The starting design is a 64-residue minibinder that lies against the bacterial CRP-like protein Clp.

Target: MASSHARHPNNLLASLPAAYLAELGTALEWVPMRLGQILYEPGQRLSHAYFPSSAVVSLHCVTSSGASAETAGVGHEGVVGVPLFLGGETTCSSAMVHTGGHGWRLDRHRLLQEFARGGVFRNSLLRYTQALIVQLVQTAACYRHHSIEQQLSAWLMATFDRMPAEDVVMTQELLGSLLGVRRESVTQAAGKLHGMGYISYRRGHISVLDPAGLRANACECYGVMRREMLRLAPGVPATPGQSSGRMAD

Starting design: MDILDMLASMVVDLAMGLANSQEEKLEILAFAADELKKTGGFSDEEAEEFAEKFLKKLKEREQQ

Structure prediction before any mutation:
């Protein structure tokens, strides 16, 4: 069925020249990305890269002690499958859809051909990867230096920046897994944000009631990551000092 | 949780997917280590620990 719904663009794909994207589009597959779907696990062969539209993906790494936490989020600003770009077959991390939606996928063979061509596609992917490294570093800093309330606030702001929907389906158990803490710690932090009127969290649904308050409650990590992602975005440079309502700081 | 170990695993993963040479992999390491200190608030000693973990993991991945 040809989609009659508006598809939210993926920023990497949308940054490509129109003629190039039209040609690449013959190989891009519009697919559902369902809540809980595992796009890859450690040791599994990566067969596709994914360019989310409305879905949001969590990248996880398990430490040597067995603890796990989200190291990065990927939505319409990015791509899932960076380890594939030069022919990597496996990864030490996993990718799970934590917010359902849709996206485009590109099979491994075509991705390798396009990356090897060089030019604007390769350059866009490389710039995104620099921004991804900044996100990984800042997430590590946030886990090390900031309270669970701050981490949760920053995580929520970043997640809602990545999705068109106004609420997310999210259990406290999944949030605990994503933040690398016990569910009880998430319950306490979410309860405080709810009591302050920043969020509504009910029956596994989270909405942001007061974005400005939630933003102010977040640690500086959210702003740092957002500014660097915008600065490094392929083909669409952010204007320094610009204040917009979405991912503006 | 061992945050530097987690970060090293993730950055090695990216380096394996992006870099054609050891020089390029070391450039990725240097970028991440600089970000740790510049924007992450980690000490020089912690950045050195990260680099050691990165190099160990990189060797392991290259040996499969």
């Amino acid at each position: 069925m040809a989609s009659s719904h508006a598809r939210h663009p993926n920023n990497l794909l949308a940054s490509l020249p129109a003629a190039y994207l039209a040609e690449l589009g013959t190989a891009l597959e519009w697919v559902p990305m369902r809540l809980g779907q595992i796009l890859y696990e450690p040791g599994q062969r990566l067969s596709h890269a994914y360019f989310p539209s409305s879905a949001v993906v969590s990248l996880h790494c398990v430490t040597s002690s067995g603890a796990s936490a989200e190291t990065a989020g990927v939505g319409h600003e990015g791509v899932v499958g960076v380890p594939l770009f030069l022919g990597g077959e496996t990864t030490c991390s996993s990718a799970m859809v934590h917010t359902g939606g849709h996206g485009w996928r590109l099979d491994r063979h075509r991705l390798l051909q396009e990356f090897a061509r060089g030019g604007v596609f390769r350059n866009s992917l490389l710039r995104y990867t620099q921004a991804l490294i900044v996100q990984l570093v800042q997430t590590a800093a946030c886990y090390r230096h900031h309270s669970i309330e701050q981490q949760l606030s920053a995580w929520l702001m970043a997640t809602f920046d990545r999705m068109p929907a106004e609420d997310v389906v999210m259990t406290q158990e999944l949030l605990g897994s994503l933040l690398g803490v016990r569910r009880e710690s998430v319950t306490q932090a979410a309860g405080k944000l709810h009591g302050m009127g920043y969020i509504s969290y009910r029956r596994g649904h989270i909405s942001v009631l007061d974005p400005a308050g939630l933003r102010a409650n977040a640690c500086e990590c959210y702003g740092v990551m957002r500014r660097e992602m915008l600065r490094l975005a392929p083909g669409v440079p952010a204007t320094p000092g610009q204040s917009s309502g979405r991912m503006a700081d | 949780m061992d945050i530097l170990d987690m970060l090293a695993s993730m950055v090695v993963d990216l380096a394996m997917g992006l870099a054609n040479s050891q020089e390029e992999k070391l450039e990725i390491l240097a970028f991440a280590a600089d970000e740790l200190k510049k924007t992450g608030g980690f000490s020089d000693e912690e950045a050195e620990e990260f680099a050691e973990k990165f190099l160990k993991k990189l060797k392991e991945r290259e040996q499969q």

The binder's first helix sets I3, M6, L7, M10, L14 and L18 along a largely nonpolar surface of target helices and strands, while its D13 and G17 hydrogen-bond to a target loop. Its second helix meets the target helix around V137, and binder F42 and E46 reach target R144. All structures here are modeled, so every effect on binding is a prediction, not a measurement. Swaps are made in the binder, on the best version so far, called the working design.

Problem: What does D13E+G17S do in the first helix?

Solution: The pair is predicted to weaken binding greatly. Binder D13 hydrogen-bonds to target T91 and the C92 backbone, and G17 pairs backbone to backbone with target L86. The new design has no reliable placement, and neither swap can be blamed alone.

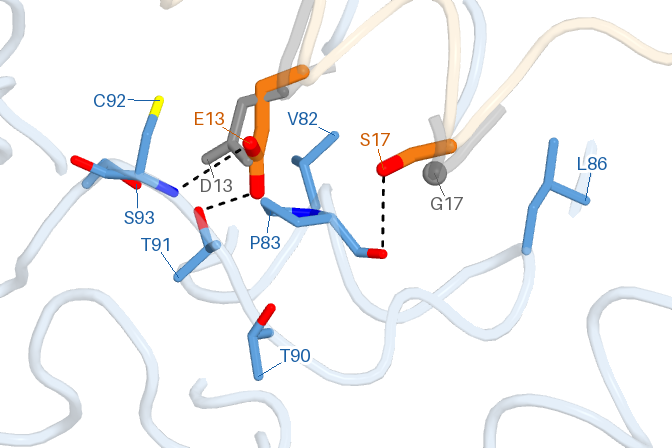
D13E+G17S near target L86, T91 and C92, with old side chains gray, new ones orange and target residues blue. Here and below, any dashes link polar atoms that lie close in one sampled model; the description keeps to bonds found in a majority of the models.

Problem: How does D13N fare by itself?

Solution: This design is predicted to bind far worse, and its position on the target is uncertain. Asparagine keeps aspartate's size but trades a charged oxygen for a hydrogen-bond donor, which suggests that the target's T91–C92 loop prefers a carboxylate.

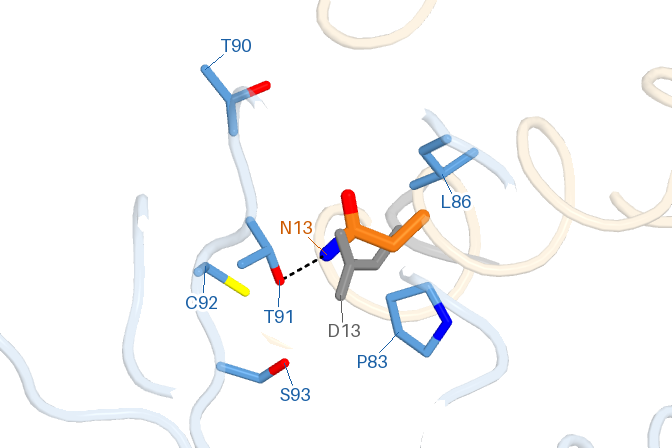
D13N beside target T91, C92 and S93.

Problem: What follows from E35V in the second helix?

Solution: The swap is expected to hurt badly. Glutamate rests against target V137, whereas the valine design finds no convincing fit. A short, branched side chain may lack the reach or sit poorly in the helix.

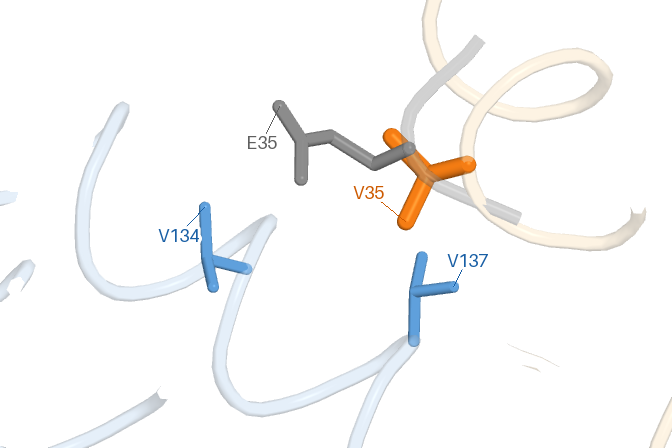
E35V with target V134 and V137.

Problem: How does the first helix take L14S?

Solution: Predicted binding falls sharply. Leucine nestles among target V82, L132, I133 and L136, and with serine no dependable complex emerges. A small polar group probably leaves this greasy hollow unfilled.

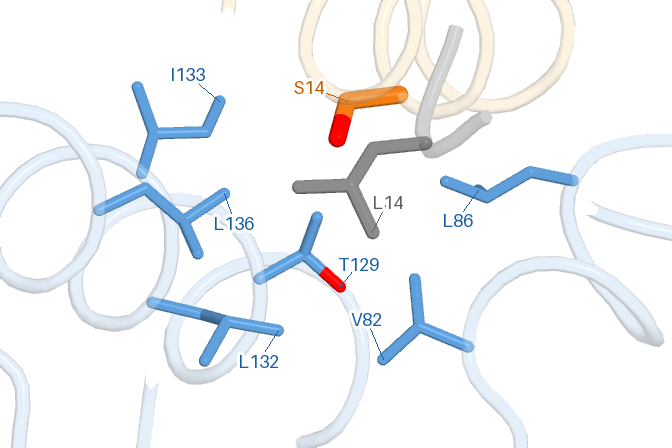
L14S among target V82, L132, I133 and L136.

Problem: What is the effect of L36M in the second helix?

Solution: It is predicted to strengthen binding and joins the working design. Both side chains touch target V137, and elsewhere binder M6 loses target T63. Flexible methionine may settle more comfortably, but the contacts do not explain the gain.

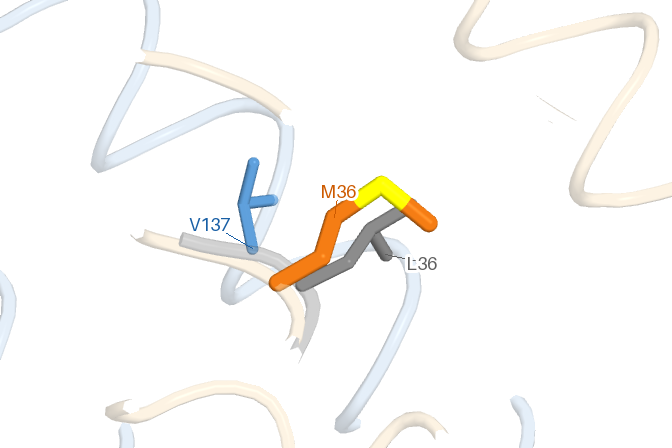
L36M next to target V137.

Problem: Does L7I, an exchange of isomers in the first helix, matter?

Solution: Much weaker binding is predicted. Leucine lies against target L136 and V137, but the isoleucine design cannot be placed with confidence. Since both are equally greasy, shape is the likely issue.

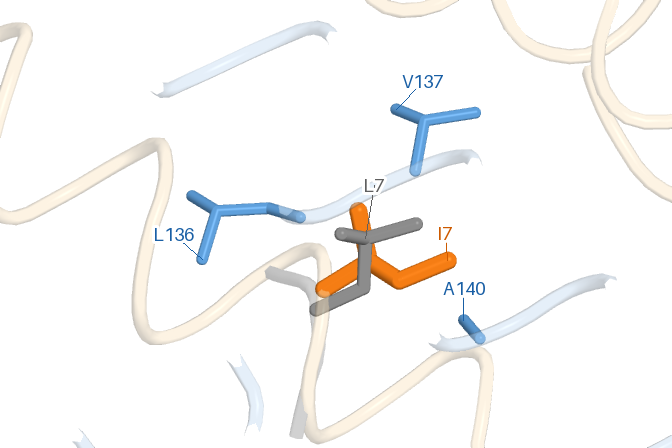
L7I facing target L136, V137 and A140.

Problem: What happens with F42E, in the loop after the second helix?

Solution: This is expected to hurt severely. The ring covers target A140, A141 and R144, and without it the binding arrangement is unresolved. Glutamate could in principle pair with arginine, but apparently cannot replace that broad nonpolar face.

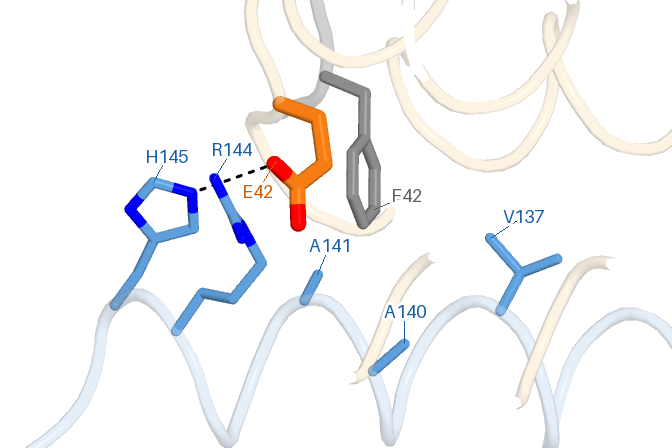
F42E near target A140, A141 and R144.

Problem: How does G17F, late in the first helix, turn out?

Solution: The design is predicted to bind much worse. Glycine comes close enough for a backbone hydrogen bond with target L86. Phenylalanine yields no trustworthy placement, plausibly because its ring blocks that approach.

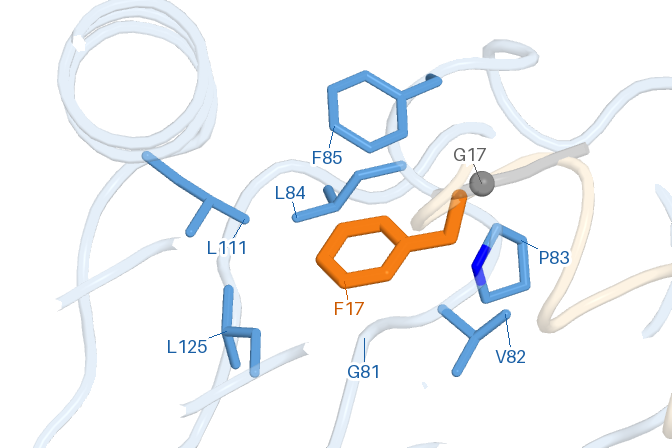
G17F with target V82, P83 and F85.

Problem: What does A32G do within the second helix?

Solution: It is expected to hurt. Alanine and glycine both only graze target I133 and V137, so the cost may come from glycine loosening the binder's helix.

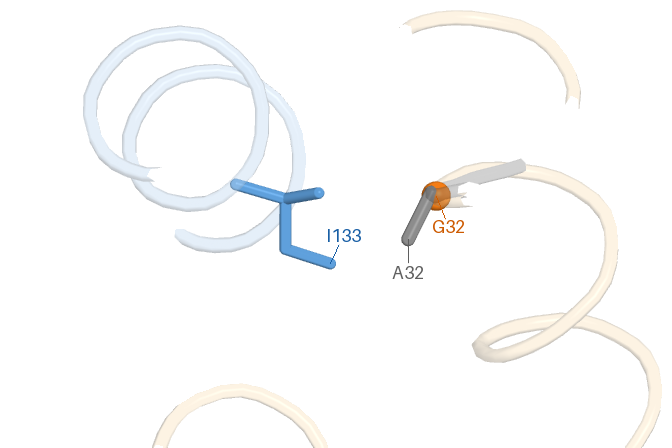
A32G near target I133.

Problem: What comes of L7W in the first helix?

Solution: Binding is predicted to weaken greatly. Leucine's fit against target L136 and V137 gives way to an uncertain complex. Together with L7I, this suggests a site that suits neither extra bulk nor branching near the backbone.

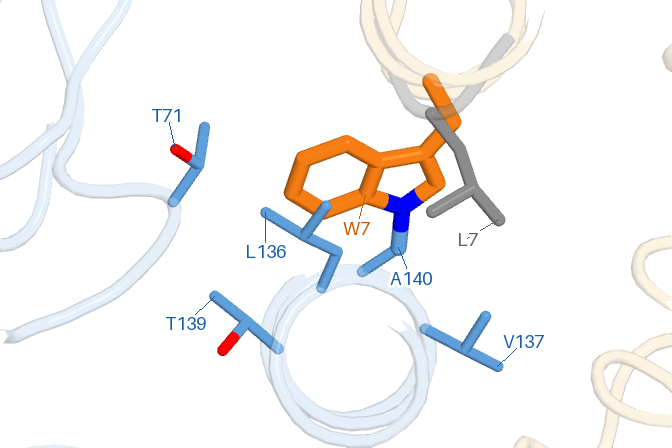
L7W beside target T71, L136 and V137.

Problem: How do the loop swaps A19R+G41T fare together?

Solution: They are expected to hurt a great deal. Binder position 19 shifts from brushing target L86 to brushing G87, and binder L18 loses target F85. T41 turns a glancing contact with target H145 into packing and a backbone hydrogen bond. Added contacts thus guarantee nothing, though the effects of these swaps cannot be separated.

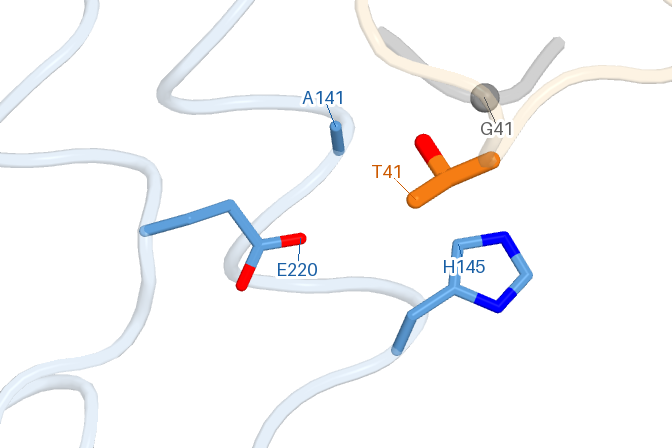
G41T with target A141, H145 and E220.

Problem: What does L18V do at the end of the first helix?

Solution: This design is predicted to bind better, so V18 is carried forward with M36. Valine keeps target F85, L126 and T129 but gives up V82. Binder L7 gains target A140, and binder D13 trades its hydrogen bond to target T91 for one to the S93 backbone. The smaller side chain may let the helix seat better.

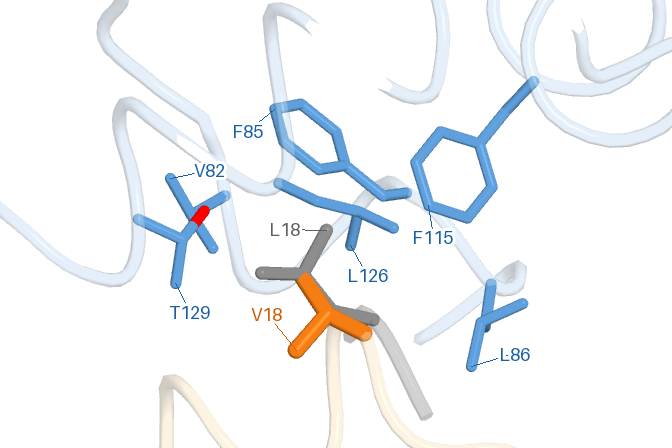
L18V among target V82, F85, L126 and T129.

Problem: How does M10E, midway along the first helix, play out?

Solution: Predicted binding is about the same, and the working design keeps methionine. Glutamate retains target C61, T71 and L136, loses S93 and adds a hydrogen bond to T71. That bond may offset the cost of bringing a charge into the interface.

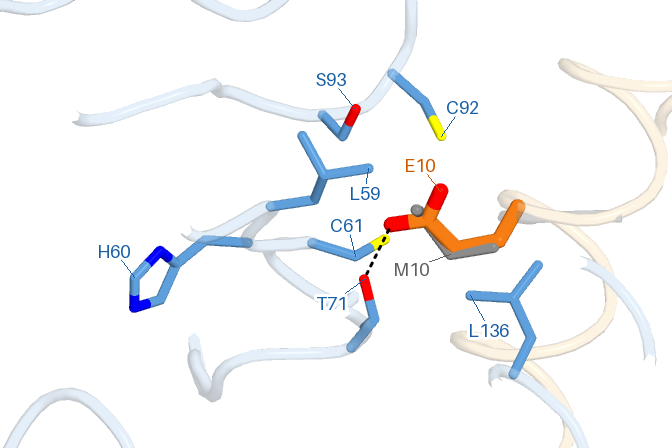
M10E facing target C61, T71, S93 and L136.

Problem: What is the result of F42Y, which adds a hydroxyl to the loop's ring?

Solution: It is predicted to weaken binding markedly. Tyrosine keeps target A141 and R144 but loses A140. Binder L7 also loses A140, binder M6 loses target Y143, and the hydrogen bond from D13 returns from target S93 to T91. As with glutamate, polarity seems unwelcome here, and the hydroxyl may nudge the whole binder.

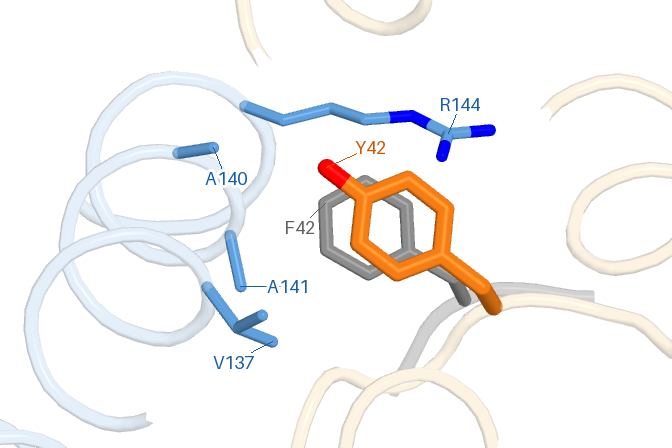
F42Y against target A140, A141 and R144.

Problem: And G17Y in the first helix?

Solution: Far worse binding is predicted, with no credible bound arrangement. Like phenylalanine, tyrosine probably crowds the spot where the binder's backbone bonds to target L86.

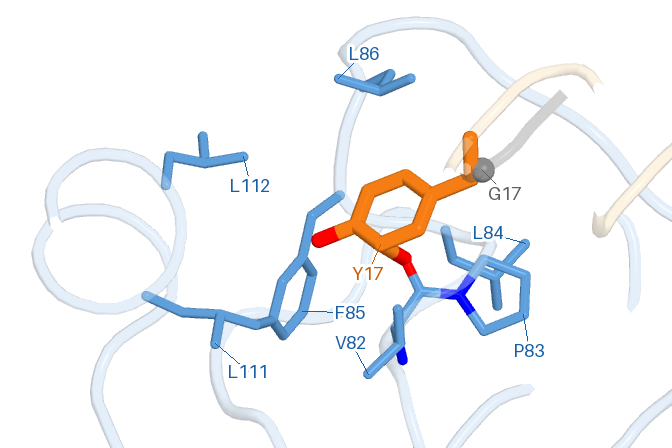
G17Y near target V82, F85 and L86.

Problem: What does N20R+E35Q do, in the first loop and second helix?

Solution: The pair is expected to help, and both swaps enter the working design. R20 keeps asparagine's contact with target L86 and adds R122, despite their like charges. Q35 touches target V134 and V137 just as glutamate does. Extra packing or a neutral side chain beside these valines could contribute, but neither swap is tested alone.

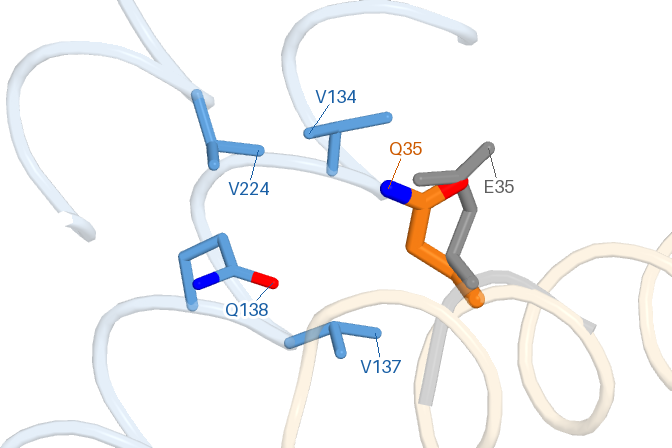
E35Q beside target V134, V137 and Q138.

Problem: How does A19Q fare in the first loop?

Solution: The design is predicted to bind far worse. Alanine skims target L86, while glutamine makes no lasting contact. Binder L14 loses target T129 and L136, and binder V18 loses target F85. A similar loss of F85 accompanies A19R+G41T, hinting that long side chains here unseat the neighboring helix.

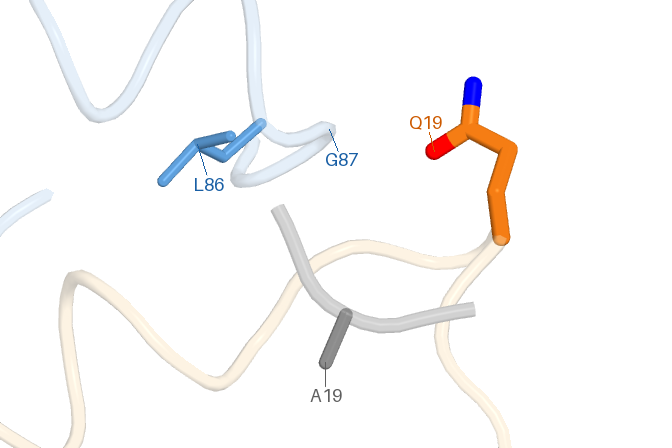
A19Q near target L86 and G87, with the old binder laid onto the new pose.

The best design overall carries L18V+N20R+E35Q+L36M. It is predicted to bind far better than the start, and its interface is modeled with confidence.

Final design: MDILDMLASMVVDLAMGVARSQEEKLEILAFAADQMKKTGGFSDEEAEEFAEKFLKKLKEREQQ

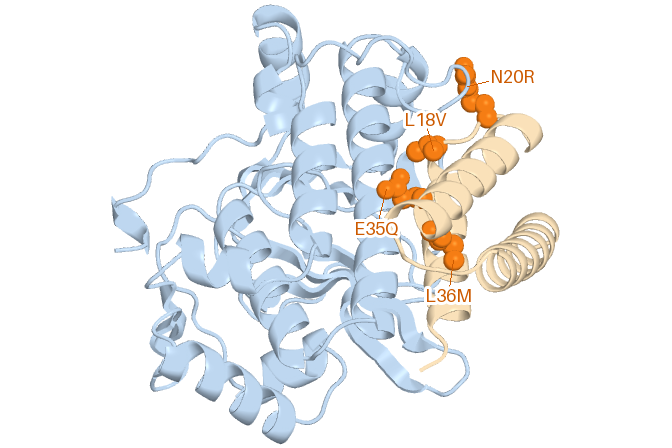
The final complex, with the target pale blue, the binder pale orange and side chains that differ from the start as orange spheres.

Against this target, the predictions favor a first helix with closely fitted nonpolar side chains: leucine at 7 against target L136 and V137, leucine at 14 among target V82, L132 and L136, and compact valine at 18 against target F85, L126 and T129. For hydrogen bonds to the target loop from L86 to S93, they favor aspartate at binder position 13 and glycine at 17. Position 10 accepts either methionine or glutamate.

Elsewhere on the binder, they favor phenylalanine at 42 over target A140, A141 and R144, methionine at 36 beside target V137, and alanine at 19 and 32. R20 and Q35 are supported only as a pair. The swaps to avoid are isoleucine or tryptophan at 7, asparagine at 13, serine at 14, rings at 17, long side chains at 19, glycine at 32, valine at 35 and polar groups at 42.